# Design review: an antibody Fv against MecI

## The starting complex

The target is the methicillin resistance regulatory protein MecI, from Eubacteriales.

Target sequence: MRGSRLSDCEIMIMQCVWAVDYDISSLEIQKAMLNKFQKKYERTTIATFLKKLKDKNFLMSYQKGVVVYYRALVSEKEFQKEEAQLFKNTIFGGSFSKLLSAFAESENLTKEEADQIKEWVDGNRKNC

Starting Fv: VH: QVQLVQSGAEVKKPGASVKVSCETSGYDFDDFSISWVRQAPGHGLEWMGWINPYNGNTNYAQKLQGRVTMTTDTSTSTAYMELRSLRSDDTAVYYCARRGPDYYILAYWGQGTLVTVSS VL: DIQMTQSPSSVSASVGDRVTITCRASQGDDLHFAWFQHKPGKAPKLLIYAASNLESGVPSRFSGSGSGTDFTLTISSLQPEDFATYYCQQRDGPVVTFGQGTRLEIK

The predicted pose of the binder on its target:
Amino acid sequence: MRGSRLSDCEIMIMQCVWAVDYDISSLEIQKAMLNKFQKKYERTTIATFLKKLKDKNFLMSYQKGVVVYYRALVSEKEFQKEEAQLFKNTIFGGSFSKLLSAFAESENLTKEEADQIKEWVDGNRKNC
Amino acid sequence: QVQLVQSGAEVKKPGASVKVSCETSGYDFDDFSISWVRQAPGHGLEWMGWINPYNGNTNYAQKLQGRVTMTTDTSTSTAYMELRSLRSDDTAVYYCARRGPDYYILAYWGQGTLVTVSS
Amino acid sequence: DIQMTQSPSSVSASVGDRVTITCRASQGDDLHFAWFQHKPGKAPKLLIYAASNLESGVPSRFSGSGSGTDFTLTISSLQPEDFATYYCQQRDGPVVTFGQGTRLEIK
């Protein structure tokens, strides 16, 4: 279960948009979907997903000649932060410690990973 | 206010490498890509590439592919450009730059770093 | 790739003159076209973005015009601080291309 505002295909398209630092055409998105995700979609299918993302205010578009270009209105960082918070709140009852415990039980942390997490926690802790 | 502050001038021999730093402030480092631009004496501006600090994606100018590596360190809000196998025609002032808030034109620039490559 | 050709390569002018610099792009994109001022020892300074939009803090004597493949930077009344080299720039997807520059010198 996911409480995400975007479908899996919509997220994949956003990944193609976030991968570049310029306004991206629908043709380039189509090629990136095939190359990155092995999803061979027709142009009309890509256009349908792009319209949904525009309606959700994740993208804006403009036309230059016969080509339509797209720009993200929601950054990759902003989206990931929102999704992580939603995931924590809907599945783990808002408990960050339960979320971390679930990951620790399902994966063996390397010493480096553990040190990085400890350093991050110390850096984000505030005194009362 | 957005600031980009670069490391100091360097003198290198042909075949060596150079790594220029660009420390940013006044904005969230992860939100914008950093471009690198150089200018050789008597020449115009030449774009070298960009890096996205959030996901690490890069794009390098074709003539520099294989010799340039761009990296970032989010904990210090610093971008790096490393140019390897230096030649005398790599002597230039190297700039880091960031786009404007609502457009993809490079609006904010570092002060420049002179790299001199001489035998 | 895009070729960007500026003309003239240099111009001599006096304070108070009107100066016009042109840039031809092999493939035009006015939404991603810009003009820069560059003085020795300083970073390039953005003057005009999207072909005609004046960047914040830039004096109104600077203006940009053009579309398609031909673009123009105009300085309506030259001031002493305007003696510099001027560059056009355009983006084409990931690639950033600069013109070769126009050097504006005091007569």

Structures, and whether a change strengthens, weakens or preserves binding, are all computed rather than measured. Binder residues carry H: or L: for the heavy or light chain, and target residues have no prefix. Numbering is sequential along each chain.

The Fv sits across the target's V20–D23 loop. H:S33, H:W50 and H:Y104 lie against D21, L:R91 forms a salt bridge with it, and L:P94 rests on Y22. On one flank, CDR-H1 and CDR-H2 meet the helical residues E76, K77 and Q80. On the other, CDR-L1 reaches the strand residues Y62 and K64, while CDR-H3 touches R71. Each round modifies the best design so far, the incumbent, and is compared with it.

## CDR-L1 and CDR-H3 at the strands

Round 1 examines L:D29->F, L:D30->E and L:L31->E. L:D29 forms a salt bridge with K64, L:D30 has no stable contact, and L:L31 leans on Y62. Predicted binding is essentially unaffected, and the starting design stays. L:F29 lies against Y62, K64 and Y69, L:E30 takes over the salt bridge, and L:E31 loses touch with the target. Gains and losses may cancel.

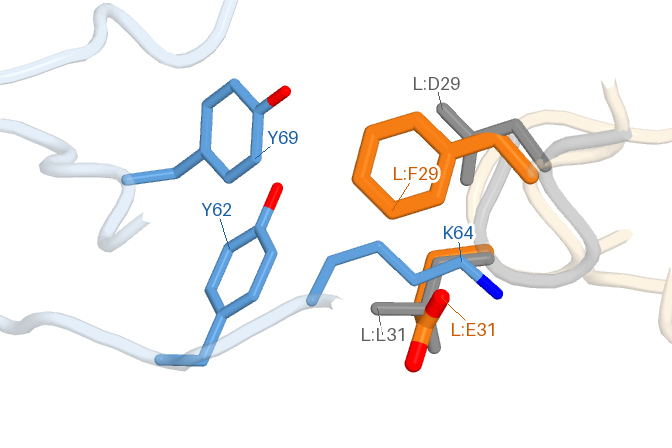
L:D29->F and L:L31->E beside Y62, K64 and Y69, with old side chains gray, new ones orange and target residues blue. Only one of the repeated predictions is pictured each time, with dashes for its possible hydrogen bonds; a bond that most other predictions lack is treated as absent in the text.

Round 2 makes H:D102->E, at a residue with a backbone hydrogen bond to R71. The computed effect on binding is neutral, so it is not kept. The glutamate only grazes R71, while H:W50 gains contact with Y22. A longer acid seems to offer no net advantage.

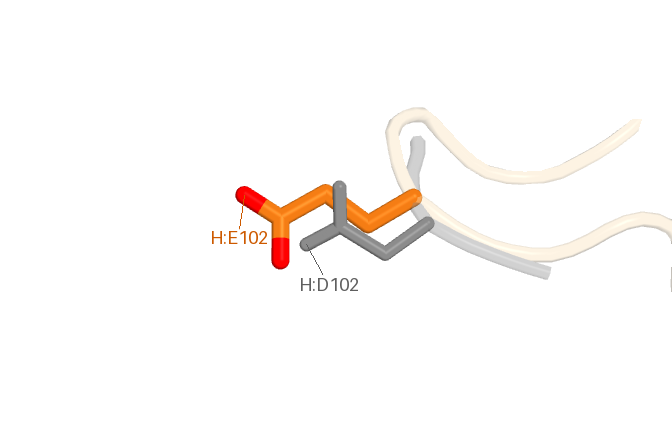
H:D102->E, with no target residue near enough to draw.

Round 3 combines H:R99->I, H:Y104->K and L:D29->F. H:R99 grazes D21, H:Y104 covers D21, Y22, D23 and R71, and L:D29 pairs with K64. Calculations indicate that the set favors complex formation, and it becomes the incumbent. H:I99 still only grazes D21, H:K104 lies against R71 despite their like charges, and L:F29 contacts Y62 and K64. H:S33 and H:W50 gain hydrogen bonds to D21. Better polar pairing around that carboxylate may help, but no single substitution can be credited.

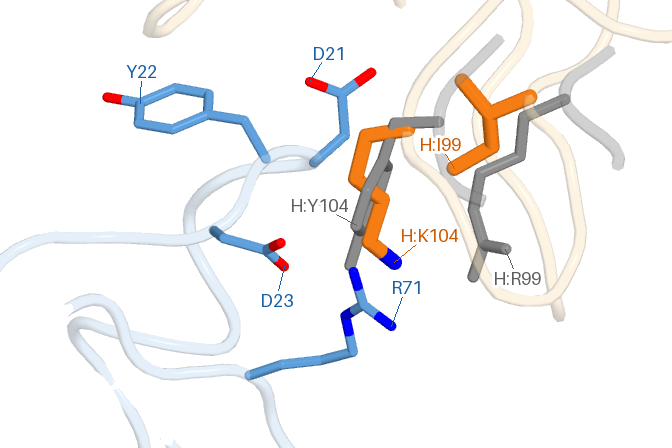
H:Y104->K and H:R99->I with D21, Y22, D23 and R71.

Round 4 examines H:K104->L, replacing the lysine next to R71. Predicted binding is diminished, and the lysine stays. The leucine contacts Y22 instead, and H:N55 gains a hydrogen bond to the W18 backbone. Relieving the like-charge pairing is not enough; a short, wholly nonpolar side chain may be a poor match for these charged surroundings.

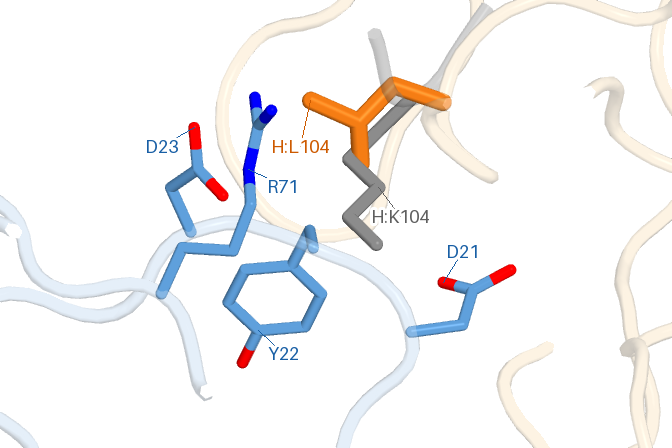
H:K104->L with D21, Y22, D23 and R71.

Round 5 makes L:L31->E alone, where the leucine rests on Y62. The modelled effect is negative, and the incumbent stands. The glutamate only brushes Y62, L:F29 loses that ring, and the hydrogen bonds from L:H32 to D23 and from L:R91 to the D21 backbone disappear. The aromatic surface probably prefers a hydrophobic neighbor. In round 1, the accompanying substitutions may have masked this cost.

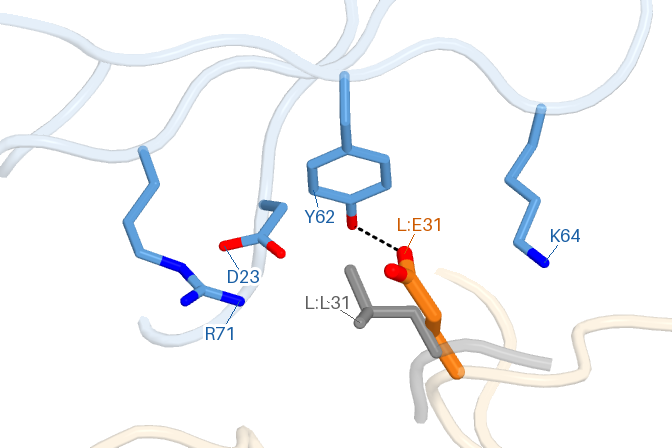
L:L31->E with D23, Y62, K64 and R71.

## CDR-H1, CDR-H2 and the K64 edge

Round 6 tries H:Y54->D. The tyrosine lies along E76, K77 and Q80 and hydrogen-bonds to Q80. Calculations indicate that the substitution disfavors complex formation, and it is dropped. The aspartate finds no stable contact, and the Fv adopts a different pose. A small acid presumably cannot replace the ring's broad contact with the helix, and E76 may repel it.

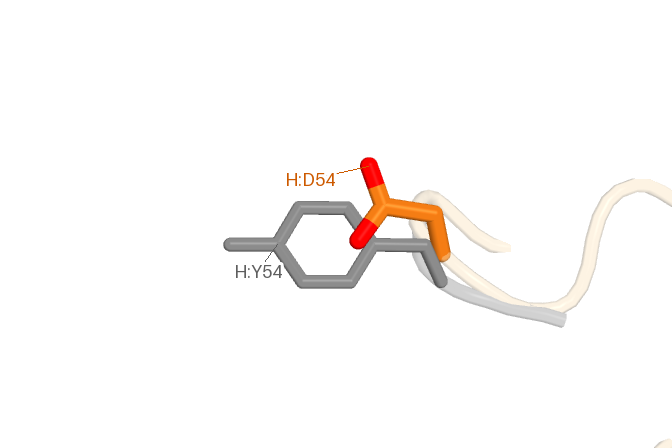
H:Y54->D, with the old binder laid onto the new pose and no target residue near enough to draw.

Round 7 examines H:D30->Q, at an aspartate in only slight contact with K77. Predicted binding is weakened, so the aspartate remains. The glutamine has no stable contact, and L:R91 loses its hydrogen bond to the D21 backbone. Negative charge near K77 may be useful even without a close ion pair.

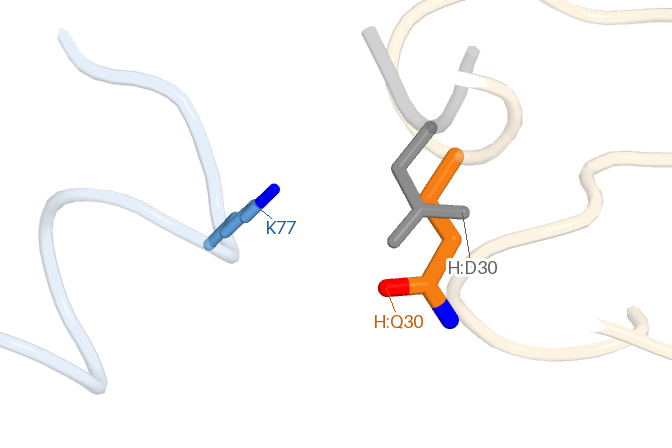
H:D30->Q beside K77.

Round 8 makes L:G28->N, where the glycine has a backbone hydrogen bond to K64. The computed effect is negative, and the glycine is retained. The asparagine only skims K64, without that bond. Glycine may permit a backbone shape that presents the bonding group well.

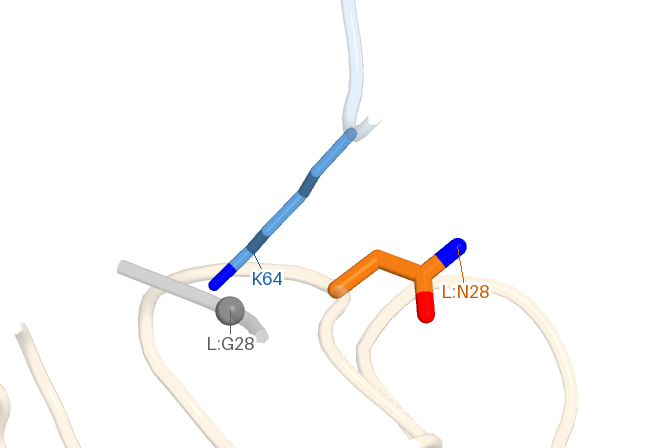
L:G28->N beside K64.

Round 9 introduces H:N52->K, at an asparagine that just reaches W18. Calculations indicate that it favors complex formation, giving a new incumbent. The lysine hydrogen-bonds to the backbone of W18 and V20 and lies along V20 and D21. Its length and charge probably suit the carbonyls exposed where the helix gives way to the loop. Elsewhere, H:N55 bonds to the W18 backbone, H:Y103 meets R71, and H:D30 replaces H:D31 in pairing with K77, while L:H32 loses its bond to D23.

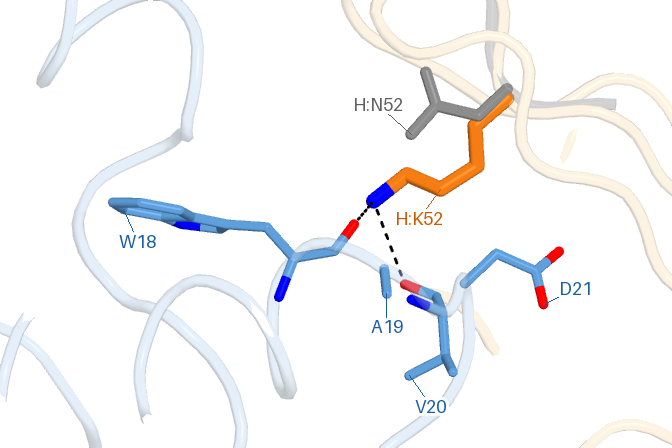
H:N52->K with W18, A19, V20 and D21.

## CDR-L3 and the central loop

Round 10 examines L:R91->N. The arginine forms a salt bridge with D21, hydrogen-bonds to its backbone and lies against Y22. Predicted binding is greatly diminished, and the substitution is rejected. The variant cannot be placed reliably on the target, so its contacts are unknown. Asparagine lacks both the reach and the charge that likely anchor the Fv at D21.

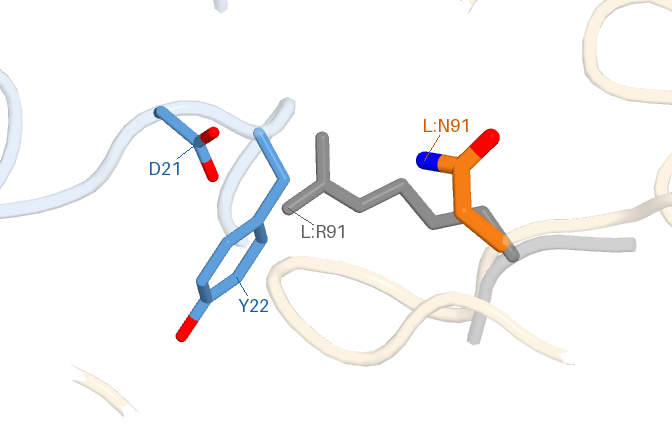
L:R91->N near D21 and Y22, with the variant laid onto the earlier design's pose.

Round 11 makes L:R91->E, replacing the same partner of D21 and Y22. The modelled effect is strongly negative, and the arginine stays. Again no trustworthy binding mode emerges. Glutamate would bring like charge toward D21, but since neutral asparagine also fares badly, losing the arginine is probably the main cost.

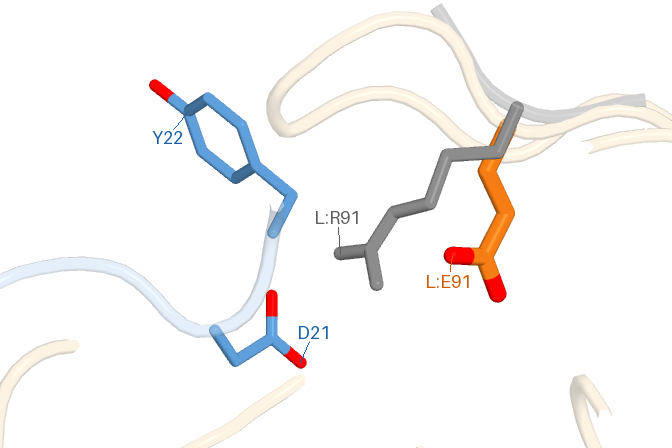
L:R91->E near D21 and Y22, with the variant laid onto the earlier design's pose.

Round 12 combines H:K104->R, L:G93->W and L:P94->L. In this incumbent H:K104 has no stable contact, L:G93 grazes Y22, and L:P94 rests on it. Calculations indicate that the set strongly disfavors complex formation, and none of it is kept. The pose shifts: L:W93 lies against A19, V20, A32 and K36, H:R104 meets Y22, and L:L94 touches nothing consistently. H:W50 loses its D21 hydrogen bond and Y22 contact, and H:K52 no longer lies along V20. Added bulk may displace the central contacts, though the responsible substitution is not isolated.

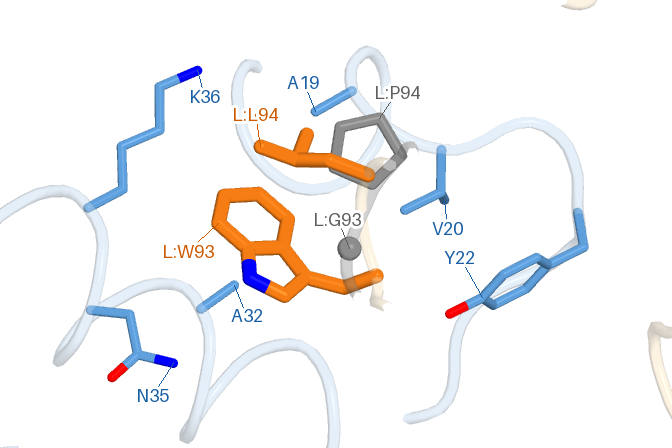
L:G93->W and L:P94->L with A19, V20, Y22, A32, N35 and K36, the old binder laid onto the new pose.

## The flanks and CDR-H3

Round 13 examines H:D28->G, at an aspartate that forms a salt bridge with K77. Predicted binding is sharply reduced, and the incumbent holds. The glycine has no stable contact and the pose shifts, costing H:W50 its D21 hydrogen bond and Y22 contact, and L:R91 its bond to the D21 backbone. This peripheral ion pair may help orient the whole Fv, although glycine could also loosen CDR-H1.

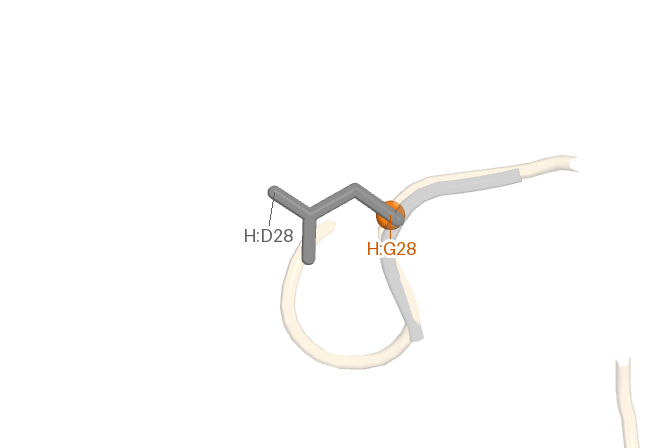
H:D28->G, with the old binder laid onto the new pose and no target residue near enough to draw.

Round 14 makes H:K104->Y, returning a lysine without stable contacts to the starting residue. The computed effect is neutral, so the lysine is carried forward. The tyrosine covers D21, Y22, D23 and R71 and hydrogen-bonds to D23 and R71, but H:Y103 loses R71 and L:R91 loses Y22. These changes may offset each other. Unlike leucine, both lysine and tyrosine are long with a polar tip, which may be what this position prefers.

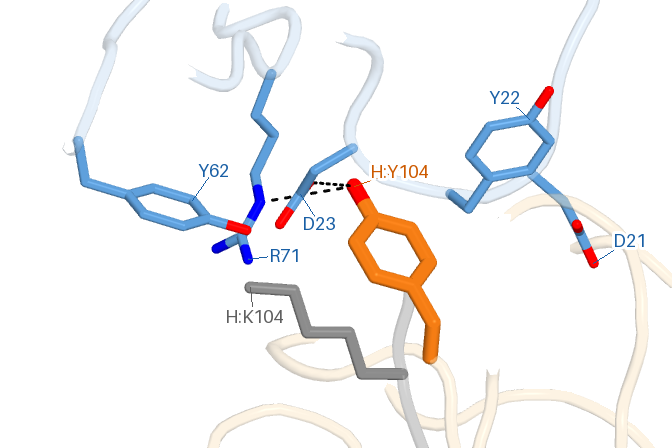
H:K104->Y with D21, Y22, D23, Y62 and R71.

Round 15 combines L:F29->P, L:D30->Q and L:G93->N. L:F29 lies against K64 and Y69, L:D30 forms a salt bridge with K64, and L:G93 grazes Y22. Calculations indicate that the set strongly disfavors complex formation, and it is discarded. In a different pose, L:P29 and L:Q30 lack stable contacts, while L:N93 touches V20 and hydrogen-bonds to Y22. Losing both ring and charge at K64 is a plausible cause, but a side chain at L:93 could also contribute.

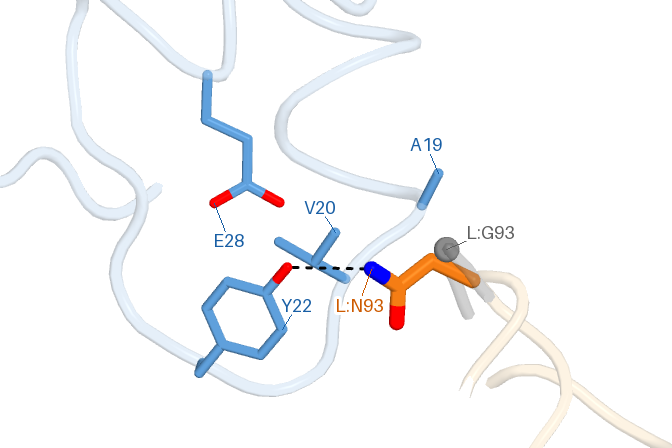
L:G93->N with A19, V20, Y22 and E28, the old binder laid onto the new pose.

Round 16 examines H:P101->K, at a proline with no stable target contact. Predicted binding is enhanced, and the variant becomes the incumbent. The lysine has no stable contact either, so direct interactions do not explain the gain. H:K104 takes over from H:Y103 against R71, L:H32 regains its bond to D23, and L:D92 forms a salt bridge with K64. L:R91 loses its Y22 contact and its bond to the D21 backbone. Removing the proline may let CDR-H3 settle differently.

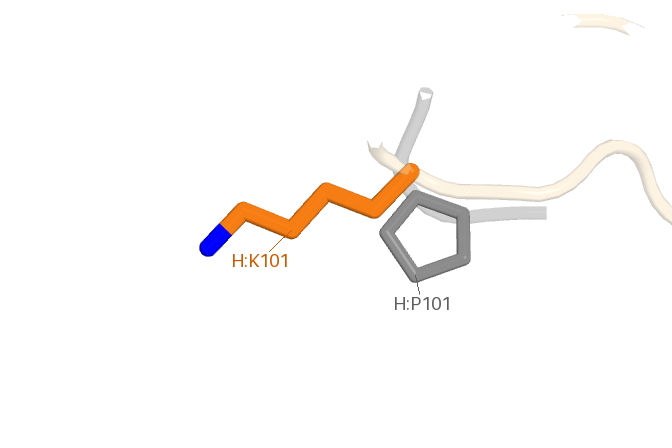
H:P101->K, with no target residue near enough to draw.

## The resulting design

The best design comes from round 16 and carries H:N52->K, H:R99->I, H:P101->K, H:Y104->K and L:D29->F. Its predicted binding is far better than that of the start, and its interface is modelled with confidence.

Final Fv: VH: QVQLVQSGAEVKKPGASVKVSCETSGYDFDDFSISWVRQAPGHGLEWMGWIKPYNGNTNYAQKLQGRVTMTTDTSTSTAYMELRSLRSDDTAVYYCARIGKDYKILAYWGQGTLVTVSS VL: DIQMTQSPSSVSASVGDRVTITCRASQGFDLHFAWFQHKPGKAPKLLIYAASNLESGVPSRFSGSGSGTDFTLTISSLQPEDFATYYCQQRDGPVVTFGQGTRLEIK

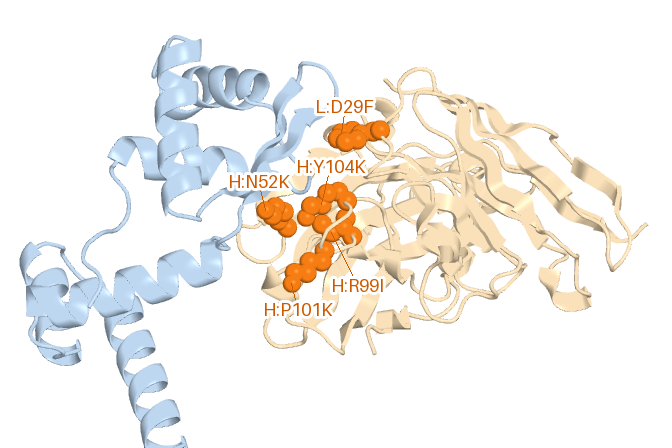
The whole final complex, with the target pale blue, the binder pale orange and side chains that differ from the start as orange spheres.

## What MecI wants from a binder

At the central loop, the predictions favor a long cation and hydrogen-bond donors around D21: arginine at L:91, supported by H:S33 and H:W50. They also favor lysine at H:52, reaching the backbone of W18 and V20.

On the helical flank, they favor acids at H:28 and H:30 facing K77, and tyrosine at H:54 along E76, K77 and Q80. On the strand flank, they favor leucine at L:31 against Y62 and glycine at L:28 beside K64. The best model also places L:F29 over Y62, K64 and Y69 and pairs L:D92 with K64, although neither is tested alone. Near R71, lysine or tyrosine serves at H:104 and either acid at H:102, while lysine is preferred to proline at H:101, probably indirectly.

The predictions argue against removing the charges that face D21 and K77, putting acids at H:54 or L:31, and placing leucine at H:104. Enlarging L:G93 calls for caution, since both combinations that include it move the pose and fare far worse. New contacts appear to help only when the existing hold on the loop and both flanks survives.